The target was the DUF6431 domain-containing protein from Moorella, or possibly one domain of it.

Target sequence: MQLIFYTTVSPEEYCRQGKNFPFPKLDYCPNCRIKVPPQKHGFFDRNAITADFSGRILIRRYYCQYCHTTFSYLPSFCLPHFQYWLE

Starting nanobody, numbered sequentially along the chain: QVQLVESGGGSVQPGGSLRLSCVVSGYSISTLNNGWFRQVPGKGLEWVSGIRYRNGGTYYADSVKGRFTISQDNAKNTVYLQMNSLKPEDTAMYYCAALREYRGYDYYELYWGKGTQVTVSS

The two are predicted to dock like this:
């Protein structure tokens, strides 16, 4: 399961901040809908390829202790044409 | 639990047509932004088409504009992609995707189907 947070921060700047990036606070579990912030569950790195960027990025993970599900928390630049979905 | 199931992929000759379906369960498609993406193995993900729930607007990548049509049937909770005038470069795994937004928050839920293969070859 994936969550996306909107950001205007470039992929290059996101990578430069690494684990120090100020990730938006996650207030709920998207699987079971409990309104308790999920626990931080480390990071994984992956290749990210966009029209203007190619490189490795860190992806924040969360764990919900109530439904035992893990989630990836992705910056919006990972999804092509994300802006068309927001207007 | 939101689930997206694609169908309608297959093999077709250049110039042919296919209709992809994405059946959604867990939420009404009328409350989601729905779209189609595609991927060739070893290449990046490519956006194909989308429909936004707020205004019903439809959007297309330049490479498919005029050939593909996205639509939805709210009664069947199903999103469609009509693909006409297919070309070999349209060969890819096609994924249905849905984005659920919350007003007043800067994060969104993203759901994917498992994909359906489209192969265009003579």
């Amino acid at each position: 399961m994936q969550l996306i947070f909107y950001t205007t921060v470039s992929p290059e700047e996101y990578c430069r901040q690494g684990k120090n990036f100020p990730f938006p606070k996650l207030d709920y579990c998207p699987n079971c809908r409990i309104k308790v912030p999920p626990q931080k569950h480390g990071f994984f790195d992956r290749n990210a390829i966009t029209a203007d960027f190619s490189g490795r990025i860190l992806i924040r993970r969360y764990y919900c202790q109530y439904c035992h599900t893990t989630f990836s928390y992705l910056p919006s630049f990972c999804l092509p044409h994300f802006q068309y979905w927001l207007e | 639990q939101v689930q997206l199931v694609e169908s309608g992929g297959g093999s077709v000759q250049p110039g042919g047509s296919l209709r992809l379906s994405c059946v959604v369960s867990g939420y009404s498609i009328s409350t989601l932004n729905n779209g189609w993406f595609r991927q060739v193995p070893g290449k990046g993900l490519e956006w194909v088409s989308g429909i936004r729930y707020r205004n019903g607007g439809t959007y297309y990548a330049d490479s498919v504009k005029g050939r593909f049509t996205i639509s939805q049937d709210n009664a069947k909770n199903t999103v469609y992609l009509q693909m006409n005038s297919l070309k070999p470069e349209d060969t890819a795994m096609y994924y249905c995707a849905a984005l659920r937004e919350y007003r007043g928050y800067d994060y969104y839920e993203l759901y994917w189907g498992k994909g359906t293969q489209v192969t265009v070859s003579s």

Every structure and every change in binding here was computed, and none was measured.

The first design combined D106Y and L110V in the binder's CDR3. D106 had a backbone hydrogen bond with the target's Y6, while L110 had one with Q2 and lay against Q2, I4 and L79. In terms of predicted binding, the pair made the binder inferior to the starting design. Both backbone bonds survived and the tyrosine leaned on Y6, but valine's side chain reached only I4. Perhaps it was too short for that greasy patch.

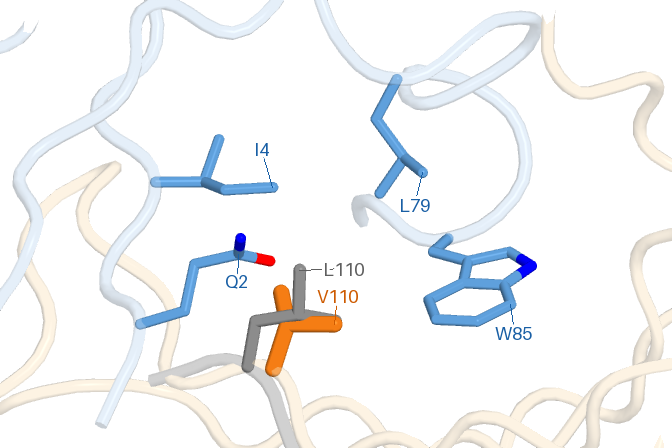
L110V beside the target's Q2, I4, L79 and W85, with the old side chain gray, the new one orange and target residues blue. These views use one predicted model apiece and draw its polar contacts as dashes; the description keeps to bonds found in a majority of the models.

Next came Y27D in CDR1, where the tyrosine hydrogen-bonded to the target's R33. With Y27D, the binder appeared in the model to bind just as tightly, and the running best stayed unchanged. The aspartate found no lasting partner, so that hydrogen bond was probably dispensable.

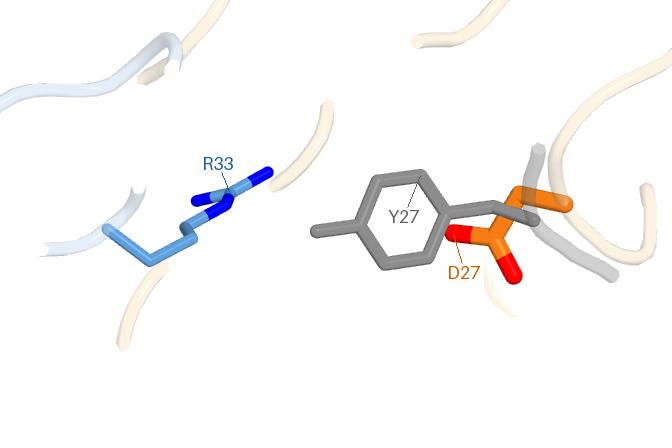
Y27D and the target's R33.

Then we had D106Y alone, replacing the aspartate whose backbone paired with the target's Y6. This variant was expected to bind more tightly, and it became the running best. The tyrosine held no steady contact, so the contacts did not explain the gain. The result did point to L110V as the liability in the earlier pair.

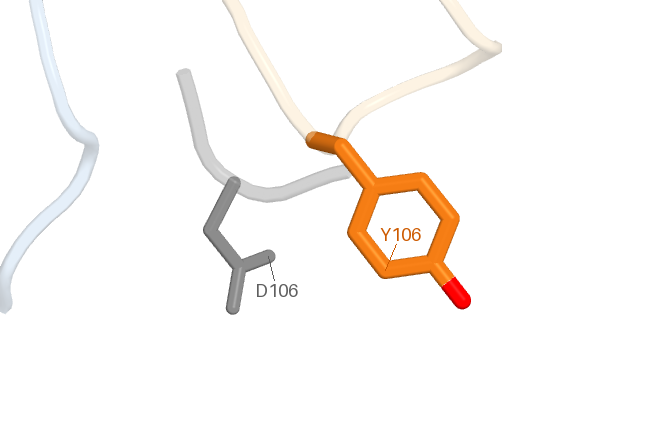
D106Y, with no target residue near enough to be drawn.

On that background came R52N in CDR2 and R103S in CDR3. R52 hydrogen-bonded to the backbone of the target's Y84 and E87 and rested on both and on W85; R103 formed a salt bridge with the target's D27. Versus the running best, this variant was predicted to be the weaker binder. Asparagine kept the Y84 bond but lost W85, and serine only grazed the target's Y28. Losing either arginine's reach or charge could have mattered.

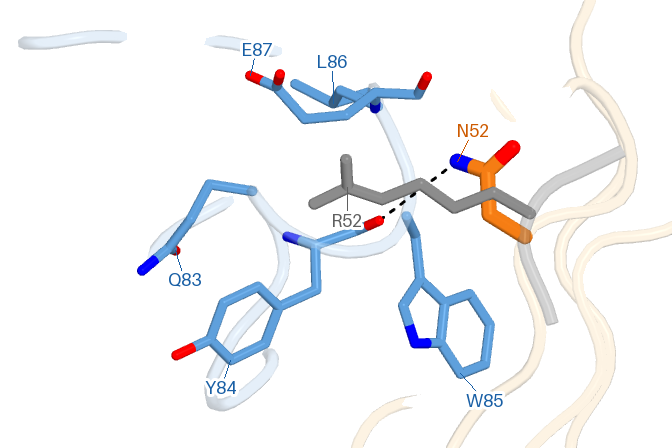
R52N beside the target's Q83 through E87.

Y102L changed a CDR3 tyrosine that lay against the target's Y28. In terms of modelled binding, it left the binder inferior to the running best. Leucine still touched Y28, which suggested that a broad aromatic ring suited this surface better than a branched aliphatic group.

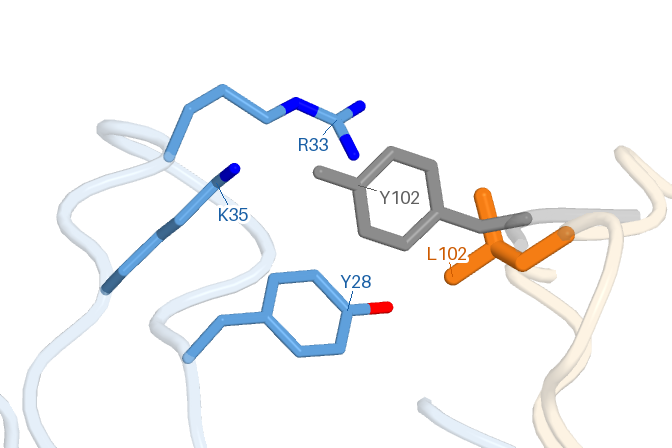
Y102L with the target's Y28, R33 and K35.

Further along CDR3, Y107K replaced a ring that contacted the target's L26 and Y28 and hydrogen-bonded to D27. With Y107K, the binder was computed to bind just as tightly, and the mutation was not kept. Lysine reached the target's F5 and the backbone of K25, while the binder's Y102 picked up the target's L3, L26 and D27 backbone. That neighbor may have compensated for the missing ring.

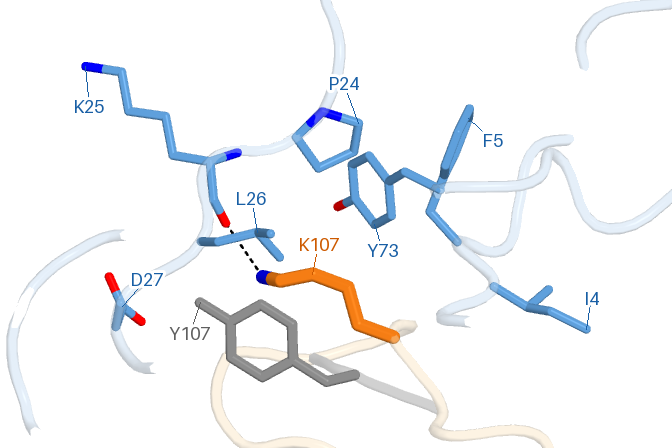
Y107K among the target's I4, F5, P24 through D27, and Y73.

The next design paired R52V with Y102P, changing the arginine along the target's Y84, W85 and E87 and the tyrosine on its Y28. This variant was expected to bind less tightly than the running best. Proline still met Y28, but valine, whose side chain cannot hydrogen-bond, retained only E87. Either the lost bonds or the lost ring could have been responsible.

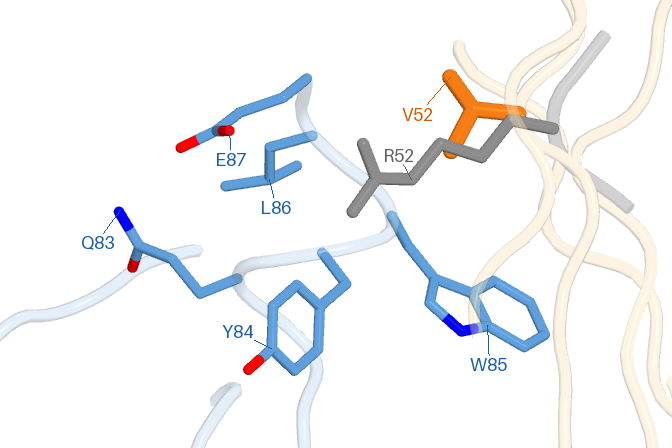
R52V near the target's Q83 through E87.

R52K changed the same arginine, together with N33F in CDR1, where asparagine touched the target's W85 and hydrogen-bonded to its backbone. Versus the running best, the variant was an equally good binder by prediction, and was set aside. Lysine preserved both of arginine's bonds to the target backbone, and phenylalanine traded asparagine's bond for contact with the target's L86. A long, positive side chain seemed adequate at 52, at least in this pairing.

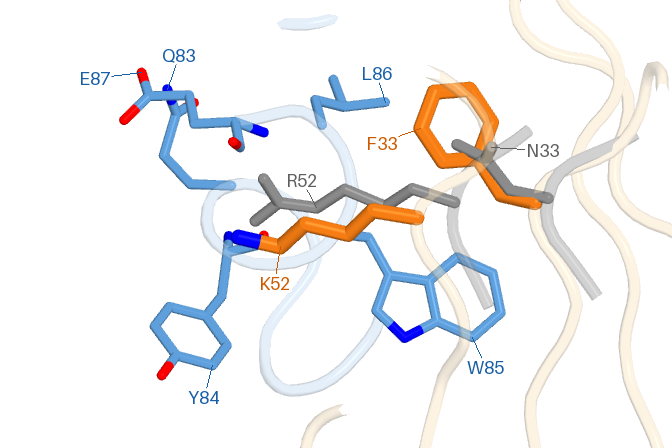
R52K and N33F with the target's Q83 through E87.

Then came N33D and L110M, altering the asparagine on the target's W85 and the leucine on its Q2, I4 and L79. In terms of predicted binding, these made the binder inferior to the running best. Aspartate lost the hydrogen bond, while methionine kept the backbone pairing and touched I4, L79 and W85. A charge against tryptophan may have been costly, as may a more flexible chain at 110.

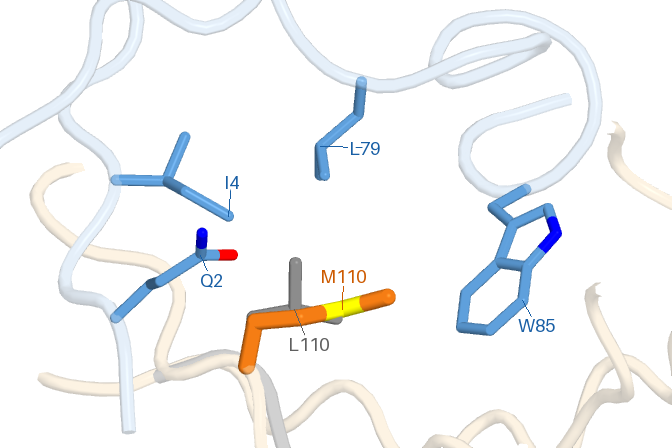
L110M with the target's Q2, I4, L79 and W85.

L110H changed that leucine again, alongside Y111Q, whose tyrosine rested on the target's M1 and hydrogen-bonded to R33. With these mutations, the binder appeared in the model to bind far less tightly. No reliable binding arrangement emerged, so new contacts could not be read. Putting polar groups into two adjacent packing positions was a plausible cause.

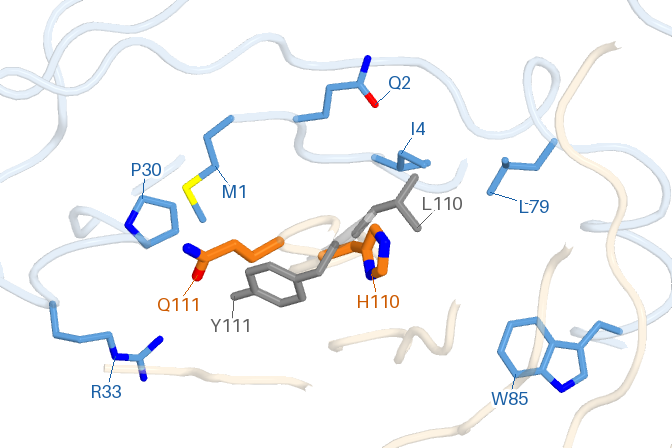
L110H and Y111Q with the target's M1, Q2, I4, P30, R33, L79 and W85.

R103Y and Y111R followed, replacing the binder's partners for the target's D27 and for its M1 and R33. This variant was expected to bind much less tightly than the running best. The new tyrosine had no stable contact, and the arginine kept only M1. The lost salt bridge could have hurt, as could a positive charge near the target's R33.

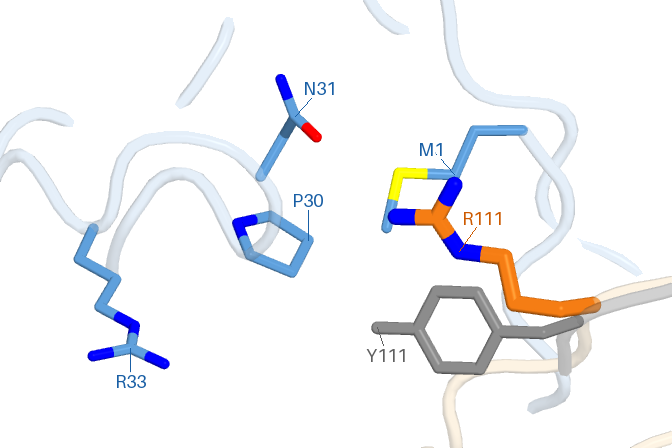
Y111R near the target's M1, P30, N31 and R33.

L110G, on its own, removed the side chain lying against the target's Q2, I4 and L79. Versus the running best, it was predicted to be a far weaker binder, and the model could not place it with confidence. Glycine offers no hydrophobic bulk and loosens the backbone, so it probably undermined both the packing and the pairing with Q2.

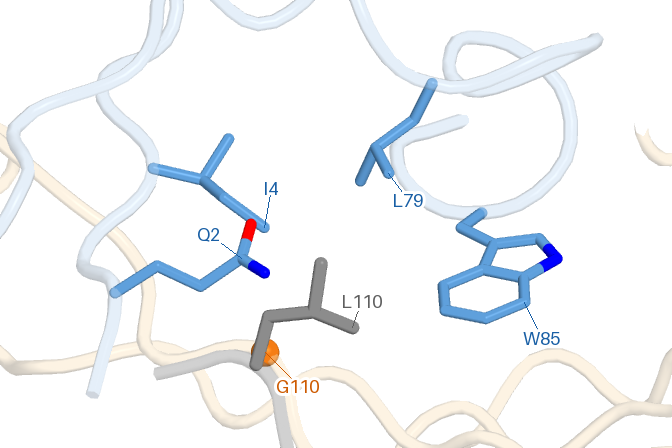
L110G and the target's Q2, I4, L79 and W85.

Next were Y27L and Y108N. The binder's Y27 bonded to the target's R33, while Y108, in CDR3, paired with the backbone of the target's I4 and nestled against I4, F82 and L86. In terms of computed binding, the pair left the binder far inferior to the running best. Leucine made no steady contact, and asparagine kept only the backbone bond. Since Y27D had been tolerated, I suspected the missing ring at 108, though it was never changed alone.

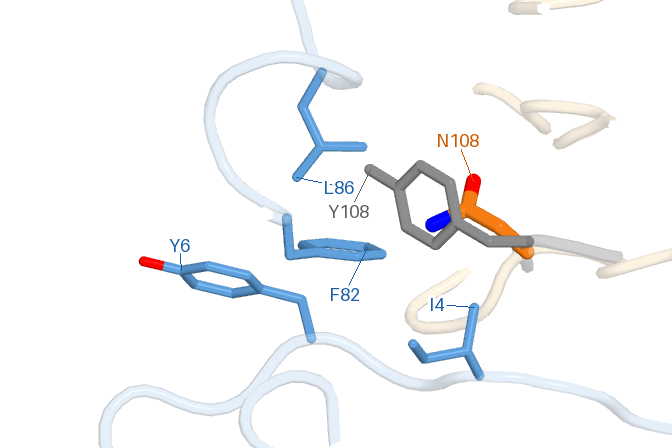
Y108N with the target's I4, Y6, F82 and L86.

Y107R and L110Q replaced the tyrosine on the target's L26, D27 and Y28 and the leucine on its Q2, I4 and L79. With this pair, the binder was modelled as binding far less tightly, and no trustworthy pose was found. Given that 107 had accepted lysine, a polar glutamine at 110 was the likelier problem.

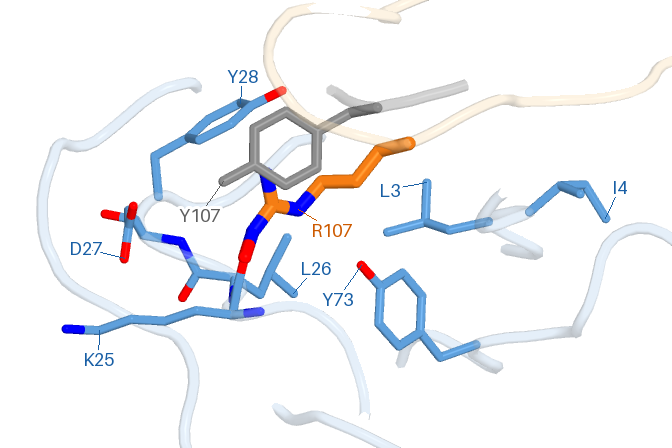
Y107R among the target's L3, I4, K25 through Y28, and Y73.

R103Q and Y111F altered the arginine bridging to the target's D27 and the tyrosine on its M1 and R33. This variant was expected to bind much less tightly than the running best. Neither new residue held a lasting contact. The charge at 103, the hydroxyl at 111, or both may have been needed.

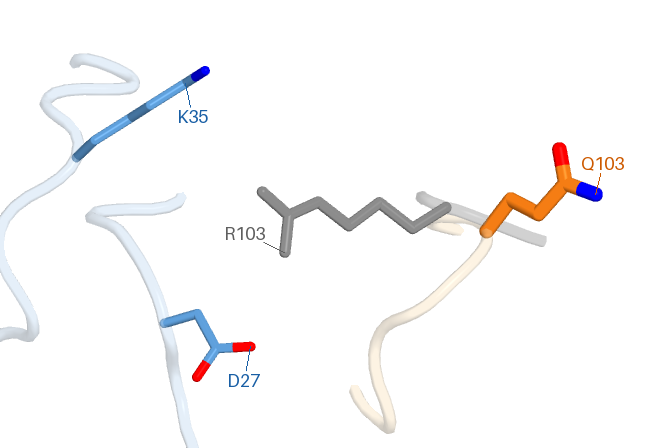
R103Q beside the target's D27 and K35.

Then A97F, at the base of CDR3, came with Y107A. The alanine had only brushed the target's W85, whereas the tyrosine engaged its L26, D27 and Y28. Versus the running best, this variant was predicted to be the stronger binder, and both mutations were carried forward. F97 settled against W85, A107 scarcely met the target, and the binder's Y102 gained the same contacts as with Y107K, although L110 lost the target's I4 and L79. Better coverage of W85, more room for Y102, or both could have explained the gain.

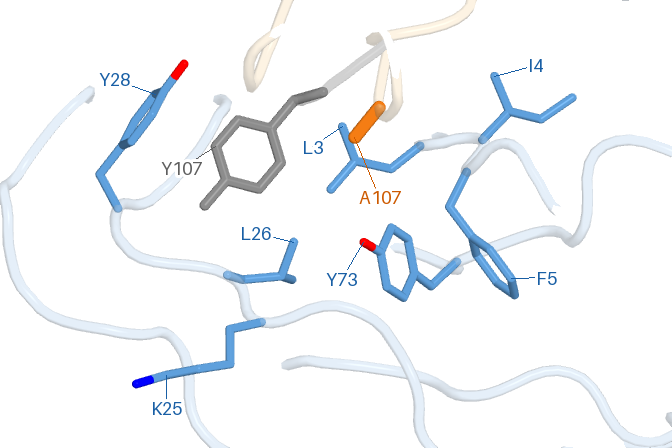
Y107A among the target's L3, I4, F5, K25, L26, Y28 and Y73.

I51N changed a CDR2 isoleucine that just skimmed the target's W85. In terms of predicted binding, it left the binder on par with the running best, and it was not adopted. A hydrogen bond appeared between its backbone and W85, apparently adding little.

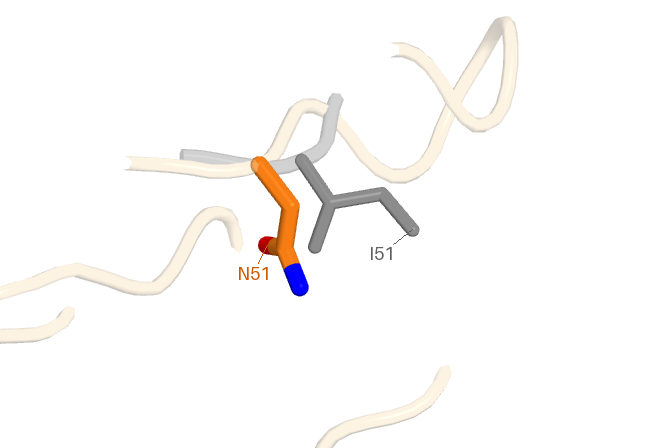
I51N, with no target residue close enough to be shown.

The best design overall therefore carried A97F, D106Y and Y107A. It was predicted to bind far better than the start, with moderate confidence in its modelled interface.

Final sequence: QVQLVESGGGSVQPGGSLRLSCVVSGYSISTLNNGWFRQVPGKGLEWVSGIRYRNGGTYYADSVKGRFTISQDNAKNTVYLQMNSLKPEDTAMYYCFALREYRGYYAYELYWGKGTQVTVSS

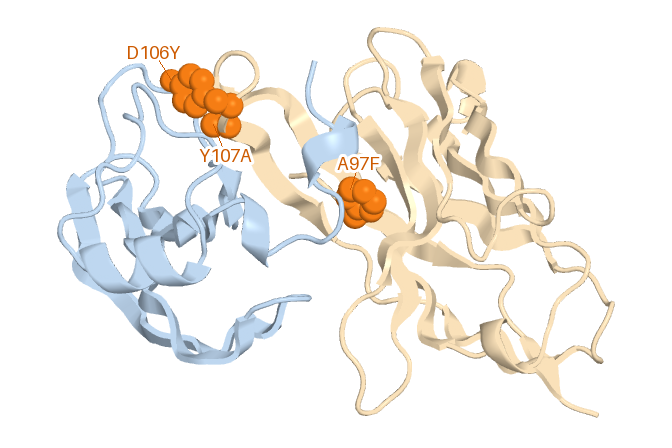
The final complex, with the target pale blue, the binder pale orange and side chains differing from the start as orange spheres.

So what did this target want? The predictions favored a CDR3 whose backbone at 106, 108 and 110 paired with the target's Y6, I4 and Q2. Along that stretch, they favored leucine at 110 and tyrosine at 106, and probably tyrosine at 108 and 111. They also favored tyrosine at 102 against the target's Y28, and phenylalanine at 97 on its W85 when combined with alanine at 107. The binder's F37, W47, L99 and W112 covered the hydrophobic stretch from the target's L79 to W85, and its E109 bridged to the target's R33, though none of these was varied.

From paired mutations only, the predictions leaned toward arginine at 103, opposite the target's D27, and a long, positive residue at 52. Binder positions 27, 51 and 107 looked more forgiving. The changes to avoid were shrinking 110 or making it polar, removing the ring at 102 and, less certainly, giving up the tyrosines at 108 and 111 or the positive charges at 52 and 103.